The starting design is a 64-residue minibinder that lays two helices against Gastrokine-2 from Feliformia.

Target sequence: MKILVVCLVLAIFGTQSHGYEVYNIISPNNNGGNLQETVTVDNEKNIAIINIHAGSCSSTTVFDYKHGYIASRVLSRKACYILKMNHKAIPALDQLKRYIYERKAMENMYSDKYVWVKYSPLQSLITHIDWFLFGSPIKQLCNHVPLYKGEVVEKTDNIQVKGCAKTGLLGIFGISICTDTDV

Starting binder: SIEEAIRYKRRQIRLMRRDLEEDVEWARRNGASPEQVELVRRHGEEMIRIYEDELAELERVLAN

Folding the sequences together gives this model.
């Protein structure tokens, strides 16, 4: 029974070049428990939607490769954060799917690496929103909360550690969203 | 593999070209101004160009 269920999920992985795919991933968290993530891939629209199921720490991240944006809604902050993709730094959708497959198959593949994003609560608020540019998935995710522009940065001395929310695909390509000030 | 990545990029470029006029028309039907329609078109063309550049790089790597 377990082997058949795993094979069906992997078969969808291995046979899908079009359409819609769903992956459920259980990851260790930093506090000794487990995090559950659901990854939904729409190959026609070239998007991945990642839900982290962690109660008040829950988040939803859309990787919209067609429009070139990443947006995260962070439940505890009641806000969305959007950044323009750097296609040289962000894996393509087919690479992301391969990383998910490799992680599940090996079970020991784990990474604490993050894309580091800063924002200023006062300076980064987007007041004129061009939803037509961001696409419908990001509009549906973010049109009911404040939307902040994120800036990708290096994890260096310039980022204060407080106020970071961890989102994205944890353990593979996580996104850490931090304030650049003591607000 | 590189060959799989090339097939992926080619497919996505084809879909993006097919969908560009549909996206423009969707914007018009939903009240976009002429300026917003032009912005949607230019953005879609920019995204296609980015993918074409990535495809060309992959093709150069495969040839070497």
């Amino acid at each position: 029974m377990k082997i058949l269920v795993v094979c069906l999920v992997l078969a969808i992985f291995g046979t899908q070049s079009h359409g819609y795919e769903v992956y459920n991933i259980i990851s260790p968290n930093n506090n000794g428990g487990n995090l559950q993530e659901t990854v939904t891939v729409d190959n026609e629209k070239n998007i991945a939607i990642i839900n982290i199921h962690a109660g008040s720490c829950s988040s939803t991240t859309v990787f919209d490769y067609k429009h070139g944006y990443i947006a995260s809604r962070v439940l505890s902050r009641k806000a969305c954060y959007i950044l323009k993709m750097n296609h040289k730094a962000i894996p393509a959708l087919d690479q992301l799917k391969r990383y998910i497959y490799e992680r599940k198959a090996m079970e020991n593949m784990y990474s604490d690496k993050y894309v580091w994003v800063k924002y200023s609560p006062l300076q980064s608020l987007i007041t004129h929103i061009d939803w037509f540019l961001f696409g419908s998935p990001i509009k549906q995710l973010c049109n009911h909360v404040p939307l902040y522009k994120g800036e990708v940065v290096e994890k260096t001395d310039n980022i204060q550690v407080k106020g970071c929310a961890k989102t994205g695909l944890l353990g593979i390509f996580g996104i850490s969203i931090c304030t650049d000030t003591d607000v | 593999s590189i060959e799989e990545a090339i097939r992926y990029k080619r497919r996505q470029i084809r879909l993006m070209r097919r969908d560009l006029e549909e996206d423009v028309e969707w914007a018009r039907r939903n009240g976009a101004s002429p300026e917003q329609v032009e912005l949607v078109r230019r953005h879609g063309e920019e995204m296609i160009r980015i993918y074409e550049d990535e495809l060309a790089e992959l093709e150069r790597v495969l040839a070497n």

The binder's first helix forms salt bridges with target E44 and K66, its second runs past target H67 and H87, and the turn between them covers target F132. Every structure and binding effect here is predicted, not measured. Each candidate mutates the incumbent, the best binder so far, which stays unless beaten.

Compare L39Y/E46M with the starting design: which is predicted to bind more tightly?

Result: The starting design. The candidate cannot be placed reliably. Binder L39 only grazed target D130 and L133, but E46 paired with target K84, a salt bridge methionine cannot make.

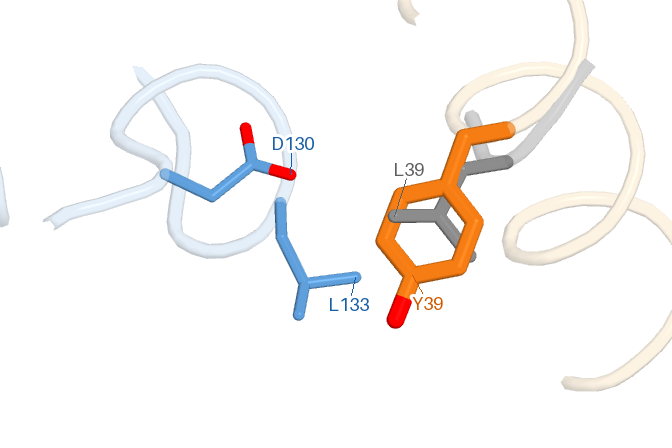
L39Y near target D130 and L133, with the old side chain gray, the new one orange and target residues blue. These views use one predicted model apiece and draw its polar contacts as dashes; some don't hold up in repeat predictions, and the text doesn't count them.

Would Y8F/Q36Y be expected to mature affinity?

Result: No, predicted affinity erodes sharply, and no dependable pose emerges. Phenylalanine lacks the hydroxyl that binder Y8 offered target N46, while tyrosine adds bulk where Q36 met target F132. Either could be responsible.

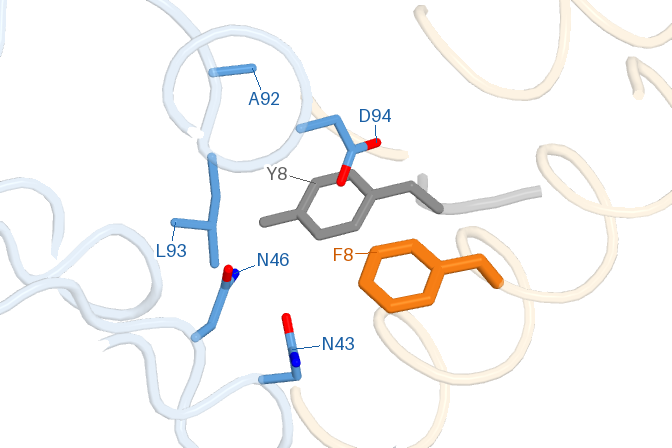
Y8F with target N43, N46, L93 and D94.

How does Y51H stack up against the incumbent on predicted binding?

Result: Ahead, and it takes over. Binder Y51 hydrogen-bonded to target N46; histidine instead rests against target Y65 and bonds to its backbone. Binder Y8 switches its hydrogen bond from target N46 to N43, and M16 settles against target K66. The smaller ring may let the first helix seat better.

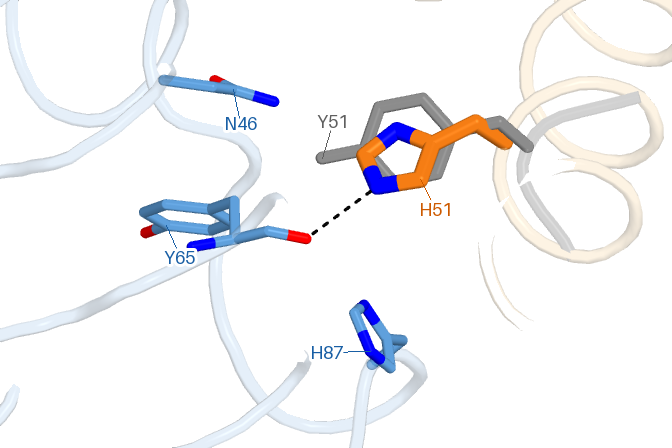
Y51H with target N46, Y65 and H87.

Say we engineer M47I/H51Y into the binder. Does the model give a gain, a loss or no real change?

Result: A large loss. Isoleucine still touches target H67, but tyrosine abandons target Y65 for N46, and binder Y8 loses target N43. Undoing the previous gain probably hurts, and the branched isoleucine may add to the cost.

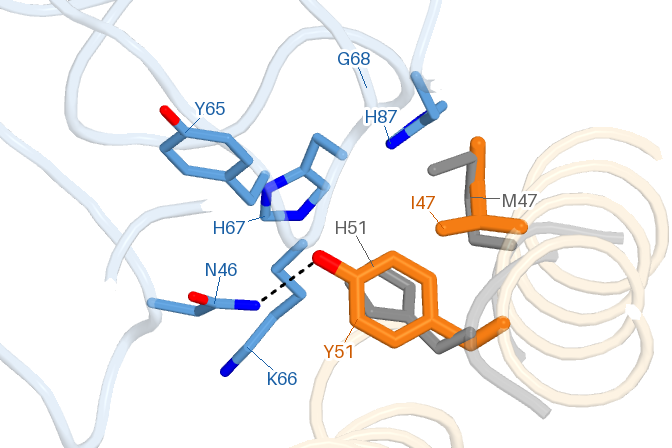
M47I/H51Y with target N46, Y65 and H67.

Which is predicted to hold the target more tightly, M47Y or the incumbent?

Result: The incumbent, by far. Binder M47 lay against target H67, and with tyrosine there the pose becomes uncertain. A rigid ring may not fit where a flexible chain did.

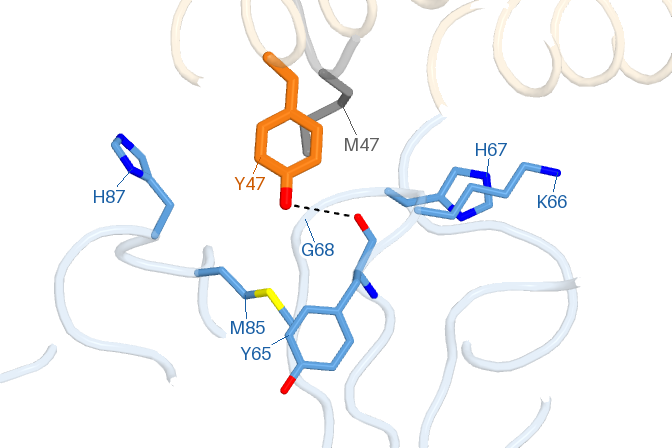
M47Y with target H67, G68 and H87.

Is R11D/Q12K/D19I predicted to be affinity-maturing?

Result: No, it is strongly eroding, with no trustworthy pose. Aspartate puts like charge where binder R11 paired with target E44, lysine displaces Q12 from its hydrogen bond to target N43, and isoleucine cannot pair with target K66. Their separate costs are unknown.

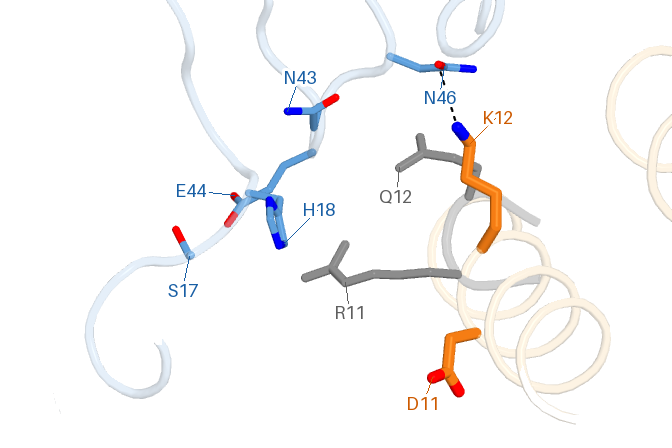
R11D and Q12K with target N43, E44 and N46.

Where does L15F/D19R stand against the incumbent on modelled binding?

Result: Far behind, and its placement is unresolved. Phenylalanine enlarges the side chain lying on target E44, and arginine replaces the acid facing target K66. Crowding and repulsion are both plausible.

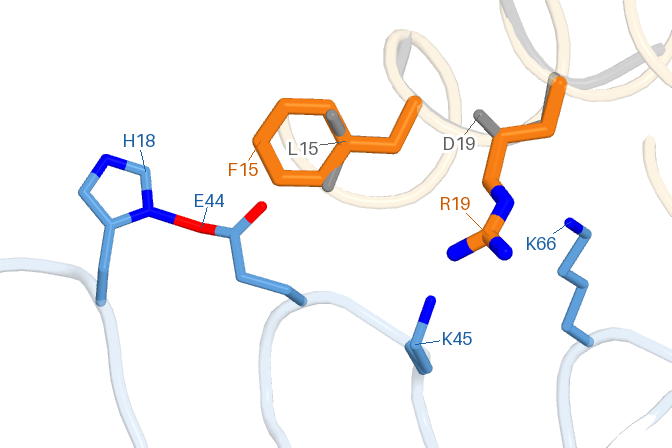
L15F/D19R, laid onto the earlier design's pose, with target E44 and K66.

Suppose we introduce D23E/W26Y. Is the prediction a gain, a loss or no change?

Result: A gain, and both mutations carry forward. Binder E23 keeps the salt bridge to target K66 and, being a carbon longer, also lies against target H67 and hydrogen-bonds to it. Y26 covers target F132 as tryptophan did. The added reach is a likely explanation, though neither mutation is tested alone.

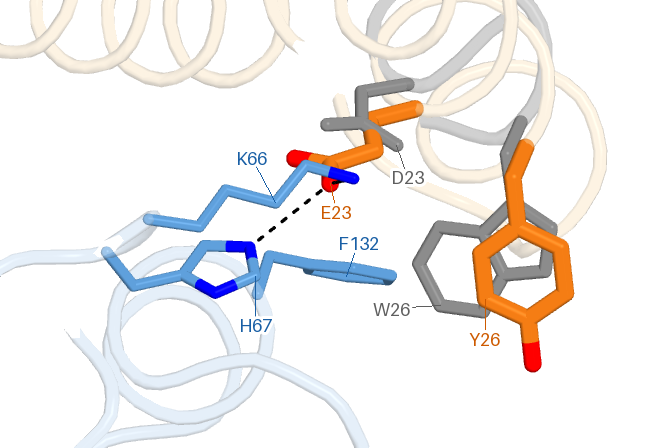
D23E/W26Y with target K66, H67 and F132.

Between A27R/H43V/M47N and the incumbent, which should bind more tightly?

Result: The incumbent, by a wide predicted margin; the candidate finds no convincing pose. Arginine puts bulk and charge against target F132, valine cannot reproduce binder H43's hydrogen bond to the target H67 backbone, and asparagine shortens the side chain resting on H67.

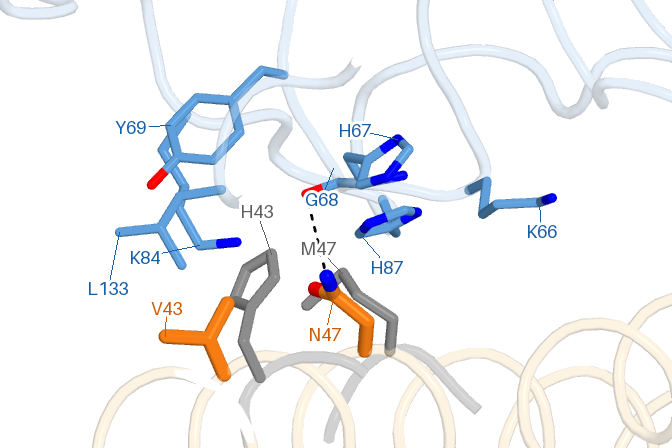
H43V and M47N with target H67, Y69 and L133.

Would A5E/E23D/L39Q mature affinity in the model?

Result: No, predicted affinity falls. Binder D23 still hydrogen-bonds to target H67 but gives up its packing there and its bridge to target K66. Q39 withdraws from target L133, while E5 pairs with target R98 but approaches the like-charged D94. The loss is consistent with reach mattering at binder position 23.

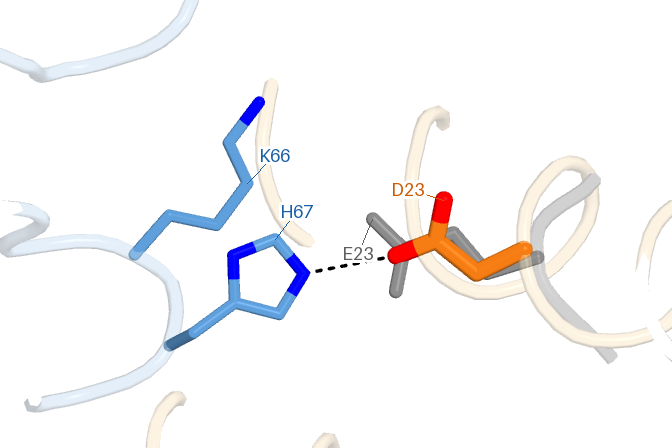
E23D with target K66 and H67.

How does A5V/R11K compare with the incumbent on computed binding?

Result: Behind it. Valine gains contact with target D94, but lysine hardly reaches target E44, where arginine made a salt bridge. Binder E23 also loses its pairing with target K66. Positive charge alone may be insufficient at position 11.

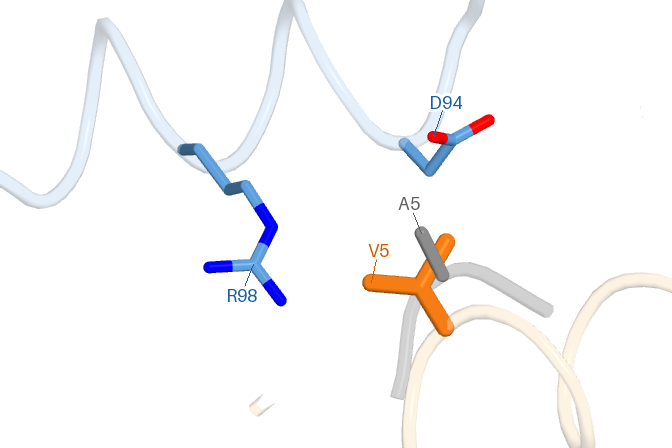
A5V with target D94 and R98.

Say we put M47Y into the present incumbent. Predicted gain, loss or no real change?

Result: A large loss again, with no settled pose. Even with binder E23 now touching target H67, tyrosine apparently cannot stand in for methionine against that residue.

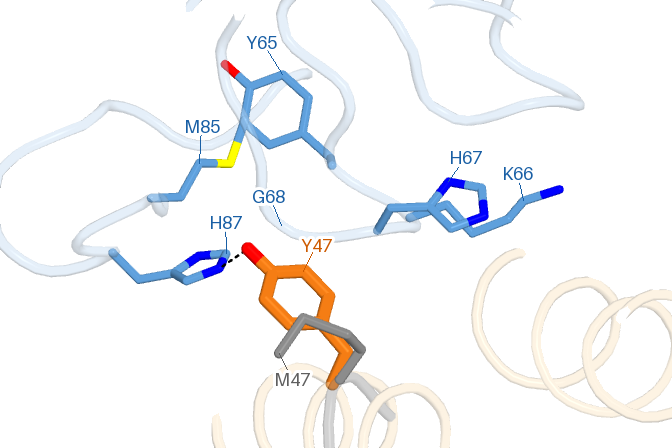
M47Y with target K66, H67 and G68.

Set A5P/K9R/L39E beside the incumbent: which is the tighter predicted binder?

Result: The candidate, so all three mutations carry forward. Binder K9 merely brushed target A92, whereas arginine forms a salt bridge with target D94. P5 stays peripheral, and E39 eases off target L133. Binder A32 and V40 close onto target F132, although E23 loses its bridge to target K66. The new charge pair may drive the gain, but it is not isolated.

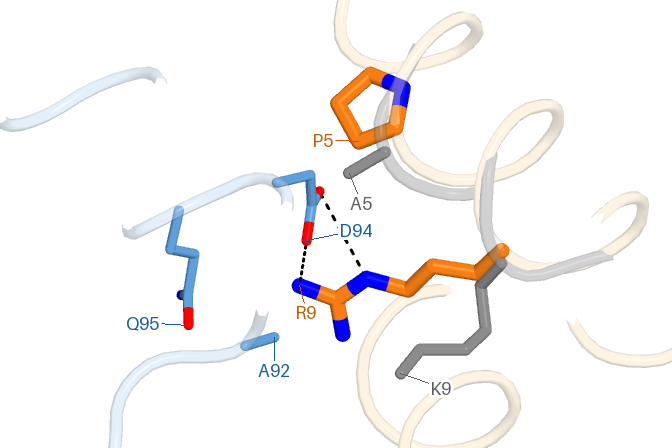
A5P and K9R with target A92, D94 and Q95.

Should we expect Q12D to mature affinity?

Result: No, it erodes predicted affinity. Binder Q12 hydrogen-bonded to the backbone of target N43 and lay against N46; the shorter aspartate scarcely meets either. Binder Y8 also loses target N43 and D94, suggesting that glutamine steadies its neighbour.

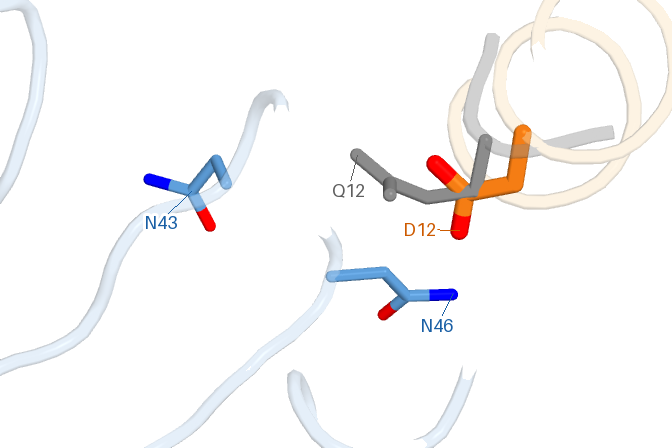
Q12D with target N43 and N46.

How does R11Q/L15Q/Q36W rank against the incumbent on predicted binding?

Result: Far behind. Tryptophan finds hydrophobic contact with target I129 and L133, but binder Q11 has no lasting partner and Q15 only skims target E44. Releasing E44 probably outweighs the added packing.

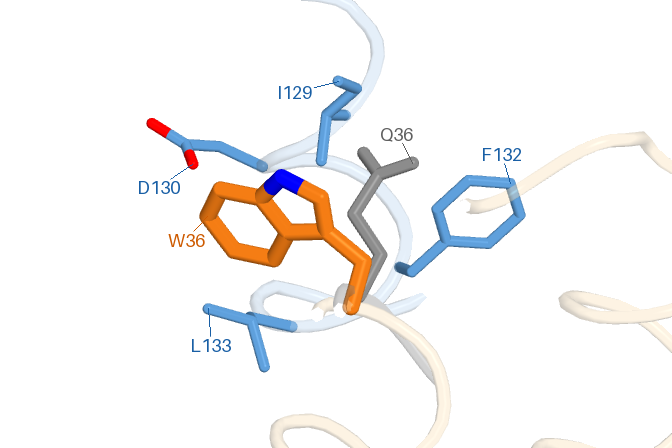
Q36W with target I129, F132 and L133.

Imagine engineering in Y8H/L15Q/H51R. Does modelled binding gain, lose or hold?

Result: It loses. Binder R51 keeps the hydrogen bond to the target Y65 backbone and adds another to target H87. However, binder H8 and Q12 no longer hydrogen-bond to target N43, H8 misses target K97, and Q15 loosens from target E44. The damage plausibly lies in the first helix.

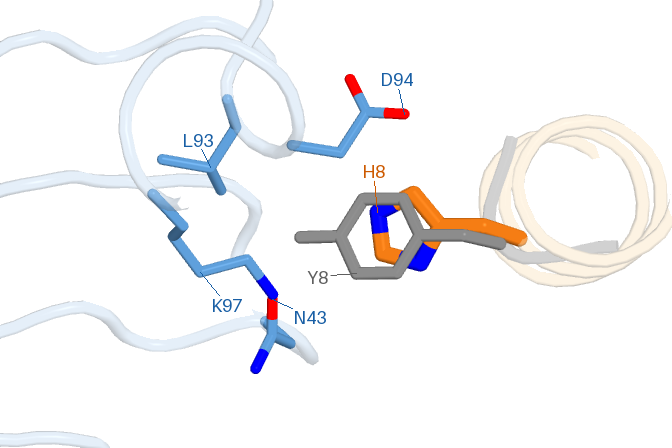
Y8H with target N43, D94 and K97.

Which does the prediction favor for binding, P5E/M16Q or the incumbent?

Result: Neither; they look equivalent, and the incumbent stays. Binder E5 pairs with target R98 but sits near target D94, so attraction and repulsion may cancel. Q16 retains methionine's contact with target K66 and bonds to its backbone, without evident benefit.

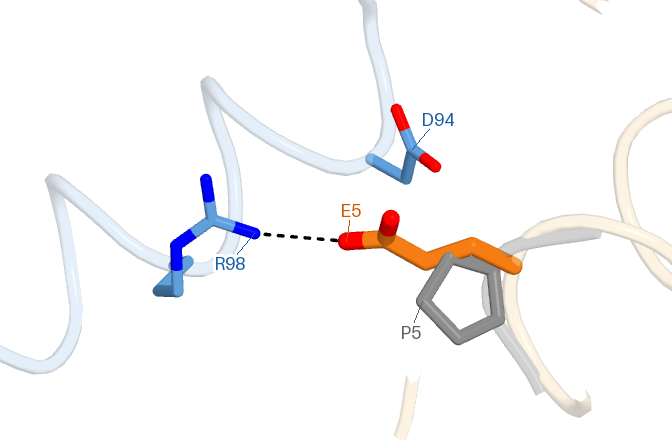
P5E with target D94 and R98.

Would D19Q count as affinity-maturing in the model?

Result: No, predicted affinity stays flat, and the mutation is not kept. Glutamine trades the salt bridge to target K66 for hydrogen bonds to K66 and the target E44 backbone. Binder E23 resumes pairing with K66, which may compensate.

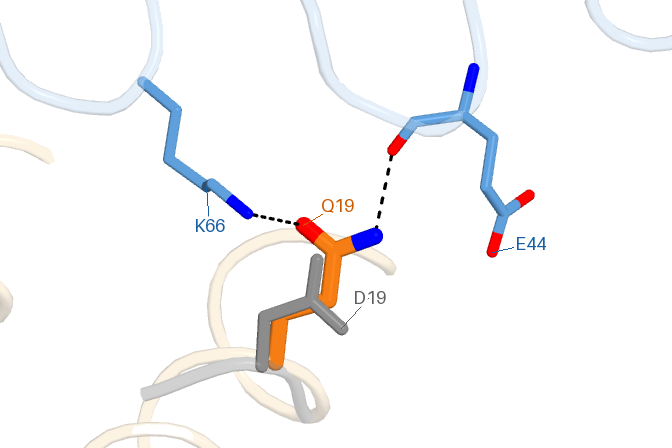
D19Q with target E44 and K66.

The best design overall carries A5P/K9R/D23E/W26Y/L39E/Y51H. It is predicted to bind far better than the start, with a confidently modelled interface.

Final binder: SIEEPIRYRRRQIRLMRRDLEEEVEYARRNGASPEQVEEVRRHGEEMIRIHEDELAELERVLAN

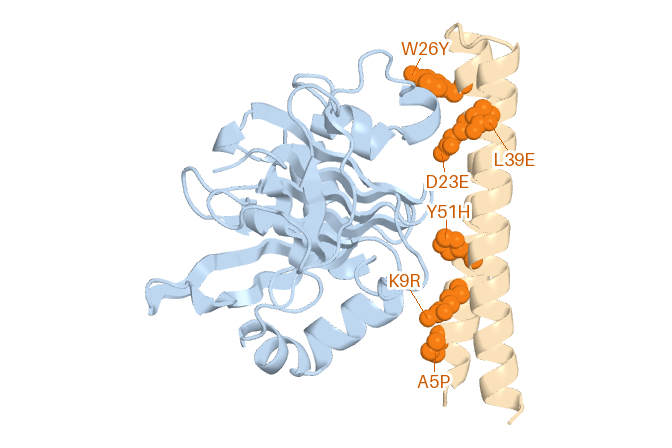
The final complex, with the target pale blue, the binder pale orange and side chains that differ from the start as orange spheres.

What does this target want? Along the binder's first helix, the predictions favor long side chains that reach polar partners: Y8 and Q12 at target N43, R9 at target D94, and R11 and R18 at target E44, with L15 packed alongside. Near target K66 and H67, they favor glutamate at binder position 23 and either aspartate or glutamine at 19.

On the second helix, they favor binder H43 and H51 bonding to the backbone of target H67 and Y65, with flexible M47 between them and I50 against target H87. Binder Y26, A27, N30, A32 and V40 cover the hydrophobic target F132.

The clearest things to avoid are tyrosine at binder positions 47 and 51 and aspartate at 12. Mutations tested only in combination also argue against loosening the hold on target E44 or facing target K66 with a positive charge.